Designing a minibinder against RNA pyrophosphohydrolase

A phenylalanine stands out on a short helix of RNA pyrophosphohydrolase, our target, amid a surface rich in arginines. Facing it is a helical minibinder of 77 residues. None of these binders has been made or assayed, so every structure and outcome is a computed prediction.

Target: MLDREGFRPNVGIILLNQRSEVFWGKRIRTHSWQFPQGGIKHGESPEQAMFRELHEEVGLFPDHVRIIARTRDWLRYEVPDHFIRRDARGHYKGQKQIWFLLQLTGRDSDMNLRATDHPEFDAWRWHDYWVPLEVVIEFKRNVYQMALTELARYVPRPNHHNRYLRSGMRAHRRDEGSEHNDHLDPTGPHDAGASVSEPKQAE

Starting binder: GPQDLSQEQIQFVLEQIADLIEMAEEGFARVKEKSGKVSGANERQFKSILDDADDPDEDLLDVLDDAIELAYILEQQ

Backbone model:
């Protein structure tokens, strides 16, 4: 359960769609938004825990995703200092996490936030790869930075034409006035997610 | 079985659980003292989270993580 240093082993999930946007879920009990995460049970490998949590929190099965990569070593975060008691035997400090980068190969409609009778999320959305780092609860921000930074090299390059994705590609609606000739503008001069690594075909 | 817990081991585990719950309650109490914005509804929400510590289908450390997150959110208001 806890390791010798007071850390609970845990997995995190960064789930990408075809545009390399990330799944971002709204927690039922706290109303904060986060990536899927959960503890590794006794006798589970990190990958086994990841697939169990993927189903429990997002409702997806292994054939709905492809594993692109995982973080190499444990990434740790500590709970806020005023929750750590000196006179309690100092057992619980926080969590240590292995993060998995997944590609959705299924459809958005395959998601089911009510796959179990203990749902974690009551809403979800796609978000830009780096935005969660800016909006996650502060005491988790450092571990998010480490995970997102390590895994960024494996994120497929976003399509520069995606600037029109909200309206359904280069929609030809009569009132839209969009040009067909997309001279590609960079999606942002410092879009860190656009600098993706080509994933190795390890499978 | 060959790994049956003794009554001393069971008592030790129960004491560890109680210490972790007390830690969460003391942390929340500190948040209440520092924040004038913690309502009775917030306090009931916190206690409702900790009540799941008795649920055999819940991991105590998941319950504690949720409780600590709620307390942190309320402190940052």
């Amino acid at each position: 359960m806890l390791d010798r240093e007071g850390f609970r082993p845990n997995v995190g999930i960064i789930l990408l769609n075809q545009r390399s946007e990330v799944f971002w879920g709204k927690r039922i009990r706290t109303h904060s938004w986060q990536f899927p995460q959960g503890g590794i049970k006794h006798g589970e490998s990190p990958e086994q825990a990841m697939f169990r949590e993927l189903h429990e929190e997002v409702g997806l099965f292994p054939d709905h995703v492809r594993i692109i990569a995982r973080t190499r070593d444990w990434l740790r975060y500590e709970v806020p200092d005023h929750f750590i008691r000196r006179d309690a035997r100092g057992h619980y400090k926080g969590q240590k996490q292995i993060w998995f980068l997944l590609q959705l190969t299924g459809r958005d409609s395959d998601m089911n936030l009510r796959a179990t009778d203990h749902p974690e999320f009551d809403a979800w959305r796609w978000h830009d790869y780096w935005v969660p780092l800016e909006v996650v609860i502060e005491f988790k921000r450092n571990v998010y930075q480490m995970a997102l930074t390590e895994l960024a090299r494996y994120v497929p390059r976003p399509n520069h034409h995606n600037r029109y994705l909200r309206s359904g590609m280069r929609a030809h609606r009569r009132d839209e006035g969009s040009e067909h000739n997309d001279h590609l503008d960079p999606t942002g001069p410092h879009d860190a997610g656009a600098s993706v690594s080509e994933p190795k075909q390890a499978e | 079985g060959p790994q049956d817990l003794s009554q001393e081991q069971i008592q030790f585990v129960l004491e560890q659980i109680a210490d972790l719950i007390e830690m969460a309650e003391e942390g929340f109490a500190r948040v209440k003292e520092k924040s004038g914005k913690v309502s009775g509804a917030n306090e009931r929400q916190f206690k409702s989270i900790l009540d799941d510590a008795d649920d055999p289908d819940e991991d105590l450390l998941d319950v504690l993580d949720d409780a600590i997150e709620l307390a942190y959110i309320l402190e940052q208001q």

Binder Asp59 grazes target Arg8, while binder Glu69 forms salt bridges with target Arg27 and Lys140 and a hydrogen bond with Ser32. What does D59T/E69R do?

Prediction: The pair is strongly deleterious, and no reliable pose emerges. An arginine facing two positive side chains probably turns attraction into repulsion, although D59T may contribute.

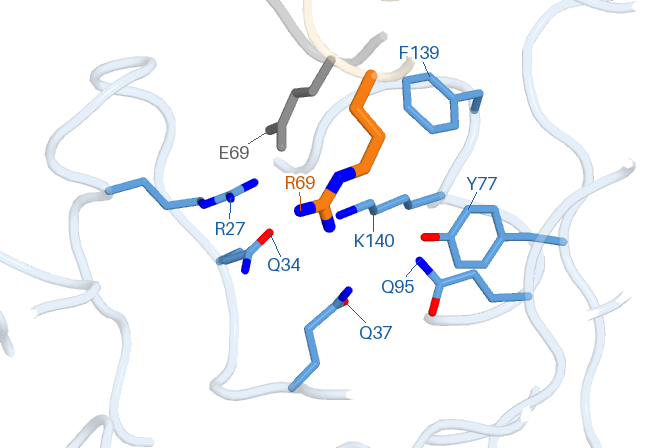
Binder substitution E69R, superimposed on the earlier design near target Arg27 and Lys140, with the old side chain gray, the new one orange and target residues blue. Throughout, dashed lines are the polar contacts of just the one model drawn; the text counts only contacts that most of the models share.

Binder Asp62 has no lasting contact, and Ile73 only brushes target Thr30, Ser32 and Ile137. How does D62H/I73L fare?

Prediction: The variant is neutral and is set aside. His62 hydrogen-bonds to target Glu57, Glu120 and the Gln37 backbone, and Leu73 rests against target Ile137, yet these additions bring no net gain.

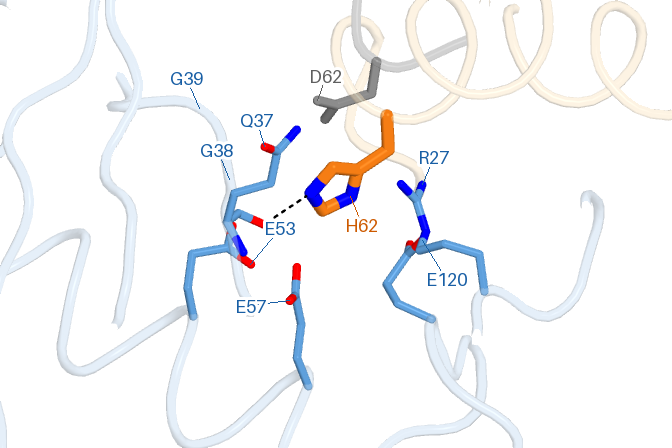
Binder substitution D62H with target Gln37, Glu57 and Glu120.

Glu58, in a binder loop, hydrogen-bonds to target His118. What follows from reversing its charge with E58K?

Prediction: This substitution is strongly beneficial and gives the best design so far. Lys58 keeps the hydrogen bond, and the pose shifts: binder Asp4 and Leu5 reach target Met1, while backbone hydrogen bonds to target Arg29 and His82 disappear. The gain may come from the new seating, since the local contact does not explain it.

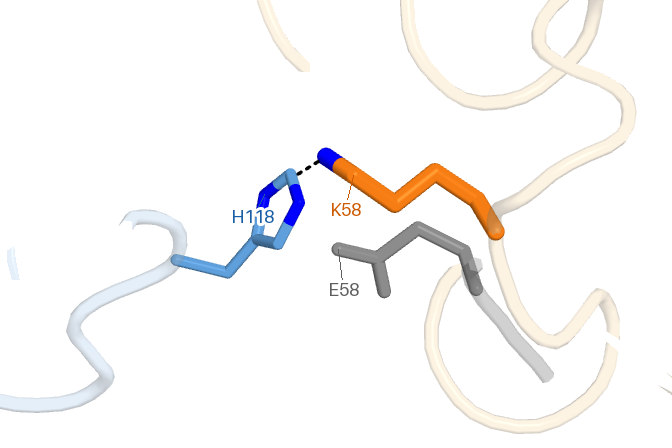
Binder substitution E58K with target His118.

Binder Asn42 on helix 2 holds no stable contact, and Leu64 on helix 3 lies against target Tyr92. What about N42Q/L64K?

Prediction: The effect is strongly deleterious. Gln42 stays unengaged and Lys64 still meets the tyrosine, but contacts with target Leu2, Ile84 and His91 vanish. A charge may sit poorly beside that ring, though the substitutions are not separated.

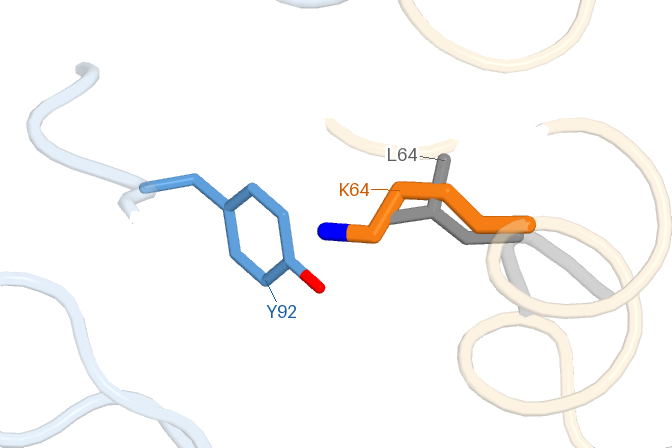
Binder substitution L64K with target Tyr92.

Binder Leu64 again starts against target Tyr92, and binder Ala71 against target Phe83. How does L64T/A71D compare?

Prediction: This variant is deleterious. Both new residues keep their aromatic partners, so the likely cost is polarity at greasy contacts, perhaps along with the weaker helix-forming tendency of threonine and aspartate.

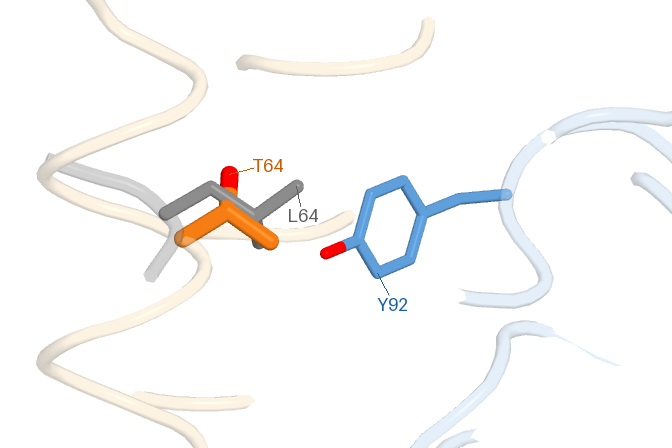
Binder substitution L64T with target Tyr92.

Binder Glu15 leans on target Arg85, and binder Ala71 on target Phe83. What happens with E15R/A71E?

Prediction: The pair comes out neutral and is not kept. Arg15 forms a salt bridge with target Asp87, possibly offset by repulsion from Arg85. Glu71 still touches target Phe83, so an acid can be tolerated there, which points tentatively to position 64 in the previous variant.

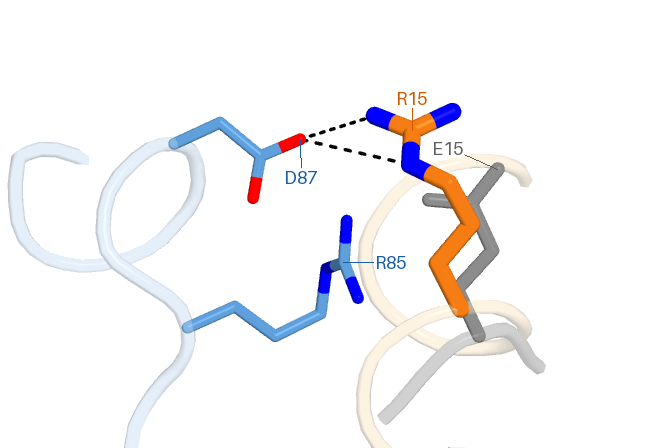
Binder substitution E15R with target Arg85 and Asp87.

Binder Asp66 forms a salt bridge with target Arg27. How much does the extra methylene of D66E matter?

Prediction: It is strongly deleterious. Glu66 still touches Arg27, but its salt bridge moves to target Arg29. The pose shifts, and binder Asp4 loses target Met1 and His42. The shorter acid seems to hold the binder in a better register.

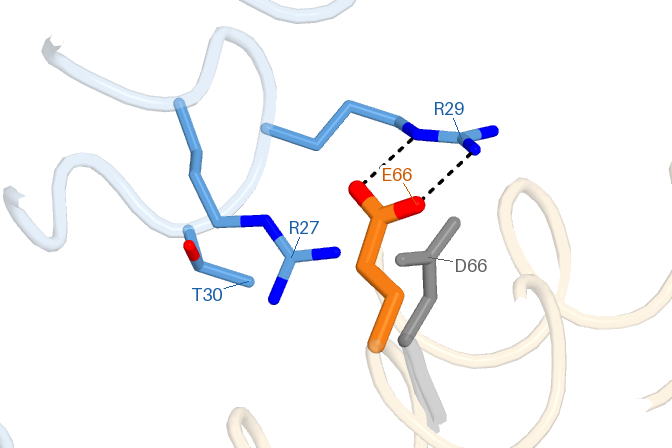
Binder substitution D66E with target Arg27, Arg29 and Thr30.

Binder Tyr72 nestles among target Phe83, Ile137 and Phe139 and hydrogen-bonds to Glu138. What is the effect of Y72T?

Prediction: The change is neutral, and tyrosine stays. Thr72 loses Glu138 but keeps the three hydrophobic partners, suggesting that neither the ring nor its hydrogen bond is essential.

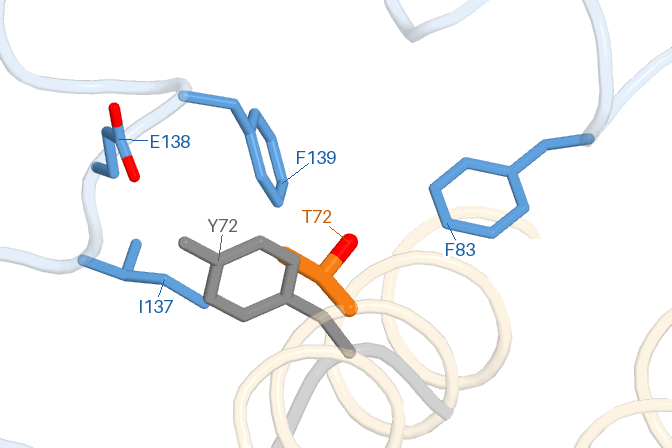
Binder substitution Y72T with target Phe83, Ile137, Glu138 and Phe139.

Leu5, in the binder's opening loop, touches target Met1. Where does L5K lead?

Prediction: The result is strongly deleterious. Lys5 finds no lasting partner, the pose moves, and binder Asp4 lets go of target Met1 and His42. The leucine probably fastens this end through hydrophobic contact.

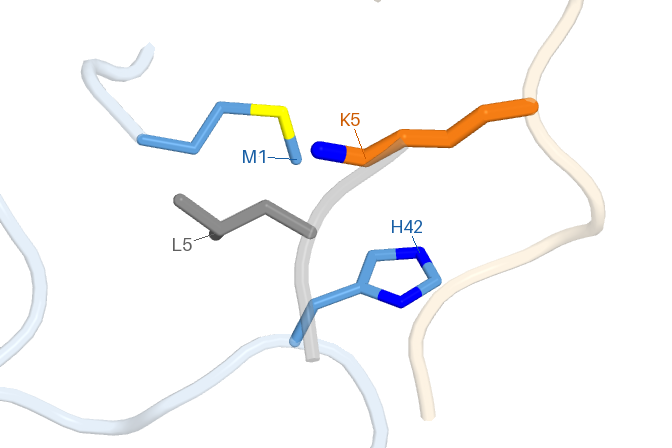
Binder substitution L5K near target Met1 and His42, with the two designs superimposed.

Neither Gln11 nor Ala24, both on binder helix 1, consistently touches the target. What should we expect of Q11E/A24I?

Prediction: The pair is beneficial, and both substitutions join E58K in the best design so far. Glu11 forms a salt bridge with target Arg89, which binder Phe12 now touches too, while Ile24 makes no steady contact. Charge pairing is a plausible cause, but an indirect effect of Ile24 remains possible.

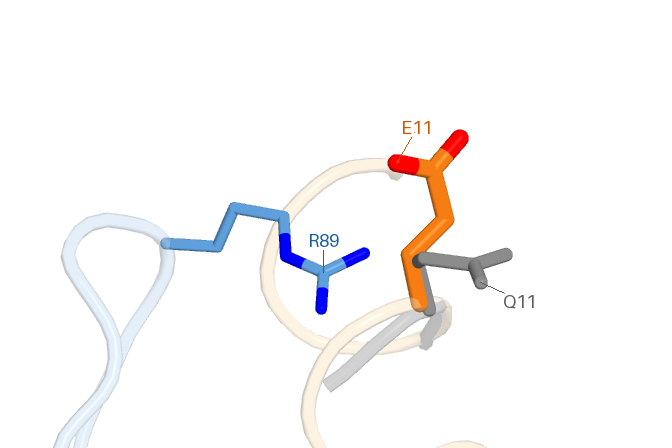
Binder substitution Q11E with target Arg89.

Binder Ala41 sits against target Thr30 and His31. What comes of A41T?

Prediction: It is neutral, so alanine remains. Thr41 keeps both contacts and adds a hydrogen bond to His31, which may merely replace one made with water.

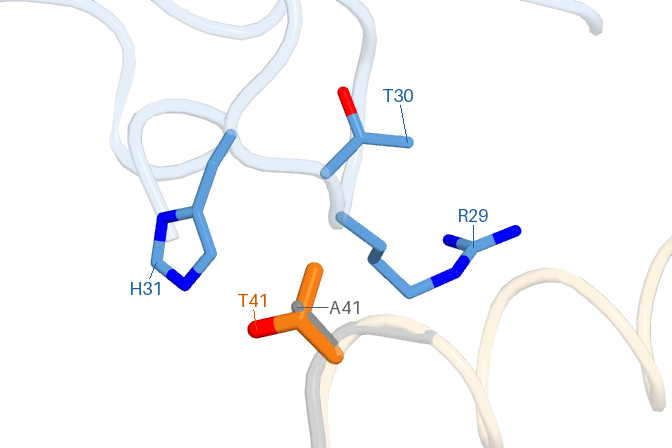
Binder substitution A41T with target Arg29, Thr30 and His31.

Binder Met23 contacts target Phe83, and binder Leu64 contacts target Tyr92. How does M23W/L64D turn out?

Prediction: Together they are strongly deleterious. The binder adopts a different pose, with Trp23 against a patch including target Tyr129, Trp130 and Val155, and Asp64 without a partner. Bulk at 23, charge at 64 or both may spoil the original fit.

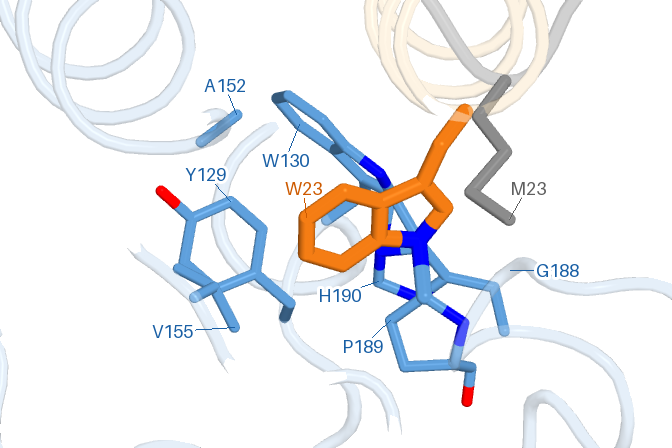
Binder substitution M23W near target Tyr129, Trp130 and Val155, with the two designs superimposed.

Binder Glu15 now forms a salt bridge with target Arg85, and binder Leu61 touches target Met1, Leu2 and Arg8. What does E15K/L61V bring?

Prediction: The outcome is neutral, and neither is retained. Lys15 only skims target Asp87 and Arg89, while Val61 meets target Arg8 and Tyr92. The salt bridge looks dispensable, and a smaller hydrophobic residue seems adequate at 61.

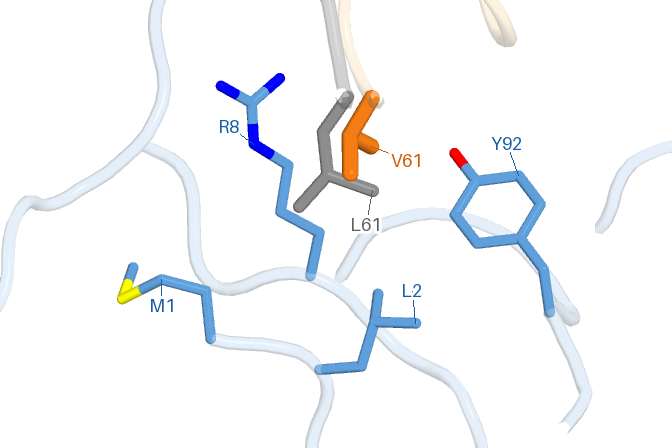
Binder substitution L61V with target Met1, Leu2, Arg8 and Tyr92.

Binder Lys58 hydrogen-bonds to target His118, and binder Asp62 now forms a salt bridge with target Arg8. What about K58Y/D62I?

Prediction: This combination is strongly deleterious. Tyr58 has no stable contact and Ile62 hardly reaches Arg8, so either lost polar link could be responsible. Position 62 tolerated histidine earlier, but that was before it paired with Arg8.

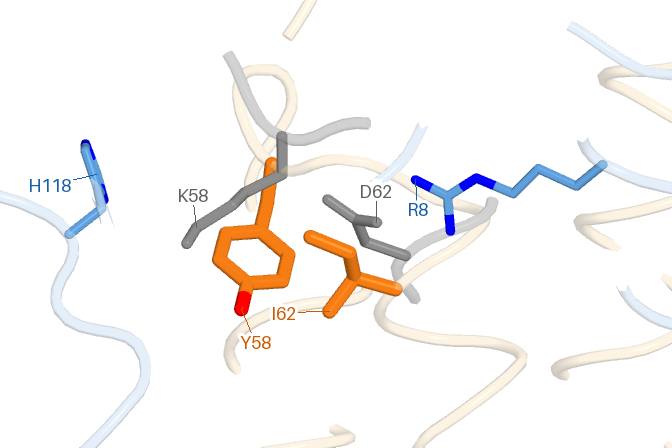
Binder substitutions K58Y/D62I with target Arg8 and His118.

Binder Glu11 pairs with target Arg89, and binder Leu61 lies against target Met1, Leu2 and Arg8. How does E11D/L61F fare?

Prediction: The variant is deleterious. Phe61 keeps those partners and adds target Tyr92, but Asp11 loses its salt bridge, and binder Phe12 parts from target Arg89 and Tyr92. Aspartate may be too short, or the new ring may displace its neighbours.

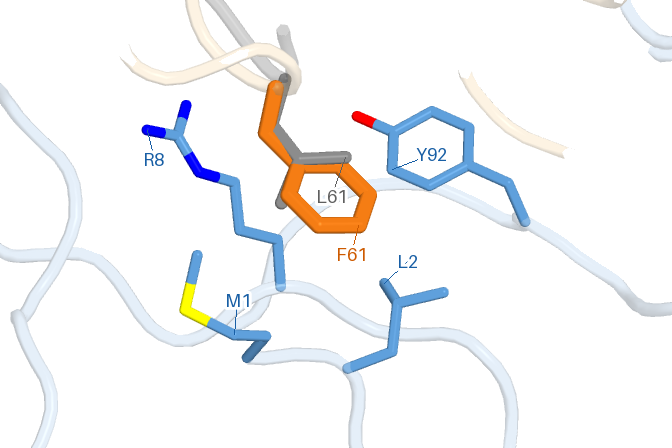
Binder substitution L61F with target Met1, Leu2, Arg8 and Tyr92.

Binder Asp59 and Asp65 both form salt bridges with target Arg8, and Asp65 also hydrogen-bonds to target Tyr92 and Gln95. What does D59Q/D65E do?

Prediction: The pair is beneficial, and both are kept. Gln59 largely leaves Arg8, while Glu65 preserves its polar links and now packs against all three partners. The longer chain may fit more snugly, or losing an acid may ease the crowding of charge around Arg8.

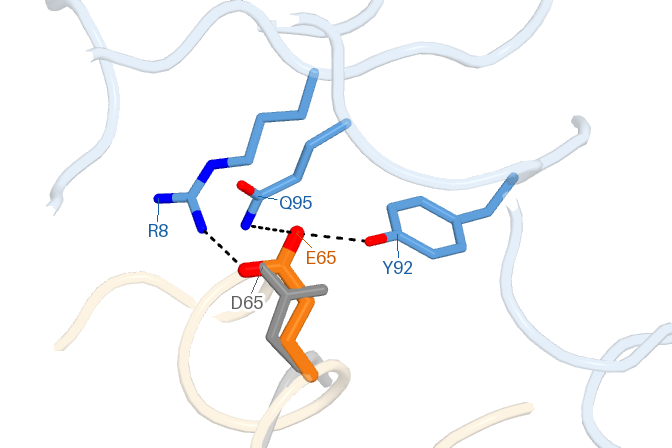
Binder substitution D65E with target Arg8, Tyr92 and Gln95.

The best design overall carries Q11E/A24I/E58K/D59Q/D65E and is predicted to bind far better than the start. Its interface is modelled with confidence, although the Glu11 salt bridge does not persist in it, and target Arg89 pairs with binder Glu15 instead.

Final binder: GPQDLSQEQIEFVLEQIADLIEMIEEGFARVKEKSGKVSGANERQFKSILDDADDPDKQLLDVLEDAIELAYILEQQ

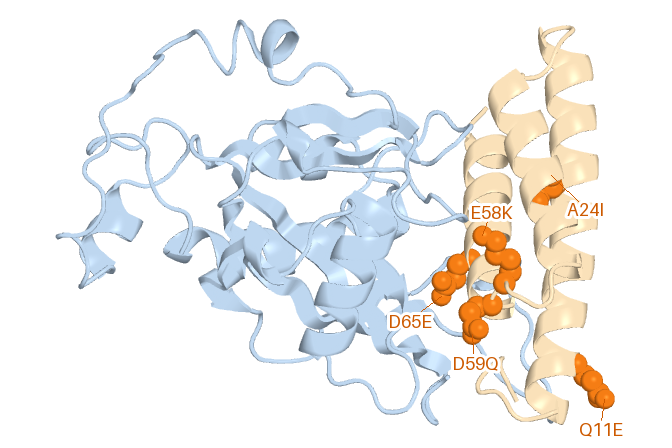
The whole final complex, with the target pale blue, the binder pale orange and side chains that differ from the start as orange spheres.

What does this target want? The predictions favor hydrophobic cover for the patch around its Phe83, Ile84, Tyr92 and Phe139, supplied by binder Leu20, Met23, Leu64, Ile68 and Tyr72. Binder Phe12 lies along the target loop from Arg85 to His91, and Leu5 and Leu61 hold the target's N-terminus. Beside these, the predictions favor acids of the right length: binder Asp62 and Glu65 for target Arg8, and Asp66 and Glu69 for target Arg27. They also favor lysine at binder position 58, by target His118, and tentatively glutamate at 11.

Binder positions 15, 41, 71 and 72 appear more forgiving, and extra hydrogen bonds alone promise little. The predictions argue against lysine at 5 and glutamate at 66 and, on the evidence of paired substitutions, against a positive charge at 69, polar residues at 64 and bulky rings at 23, 58 or 61.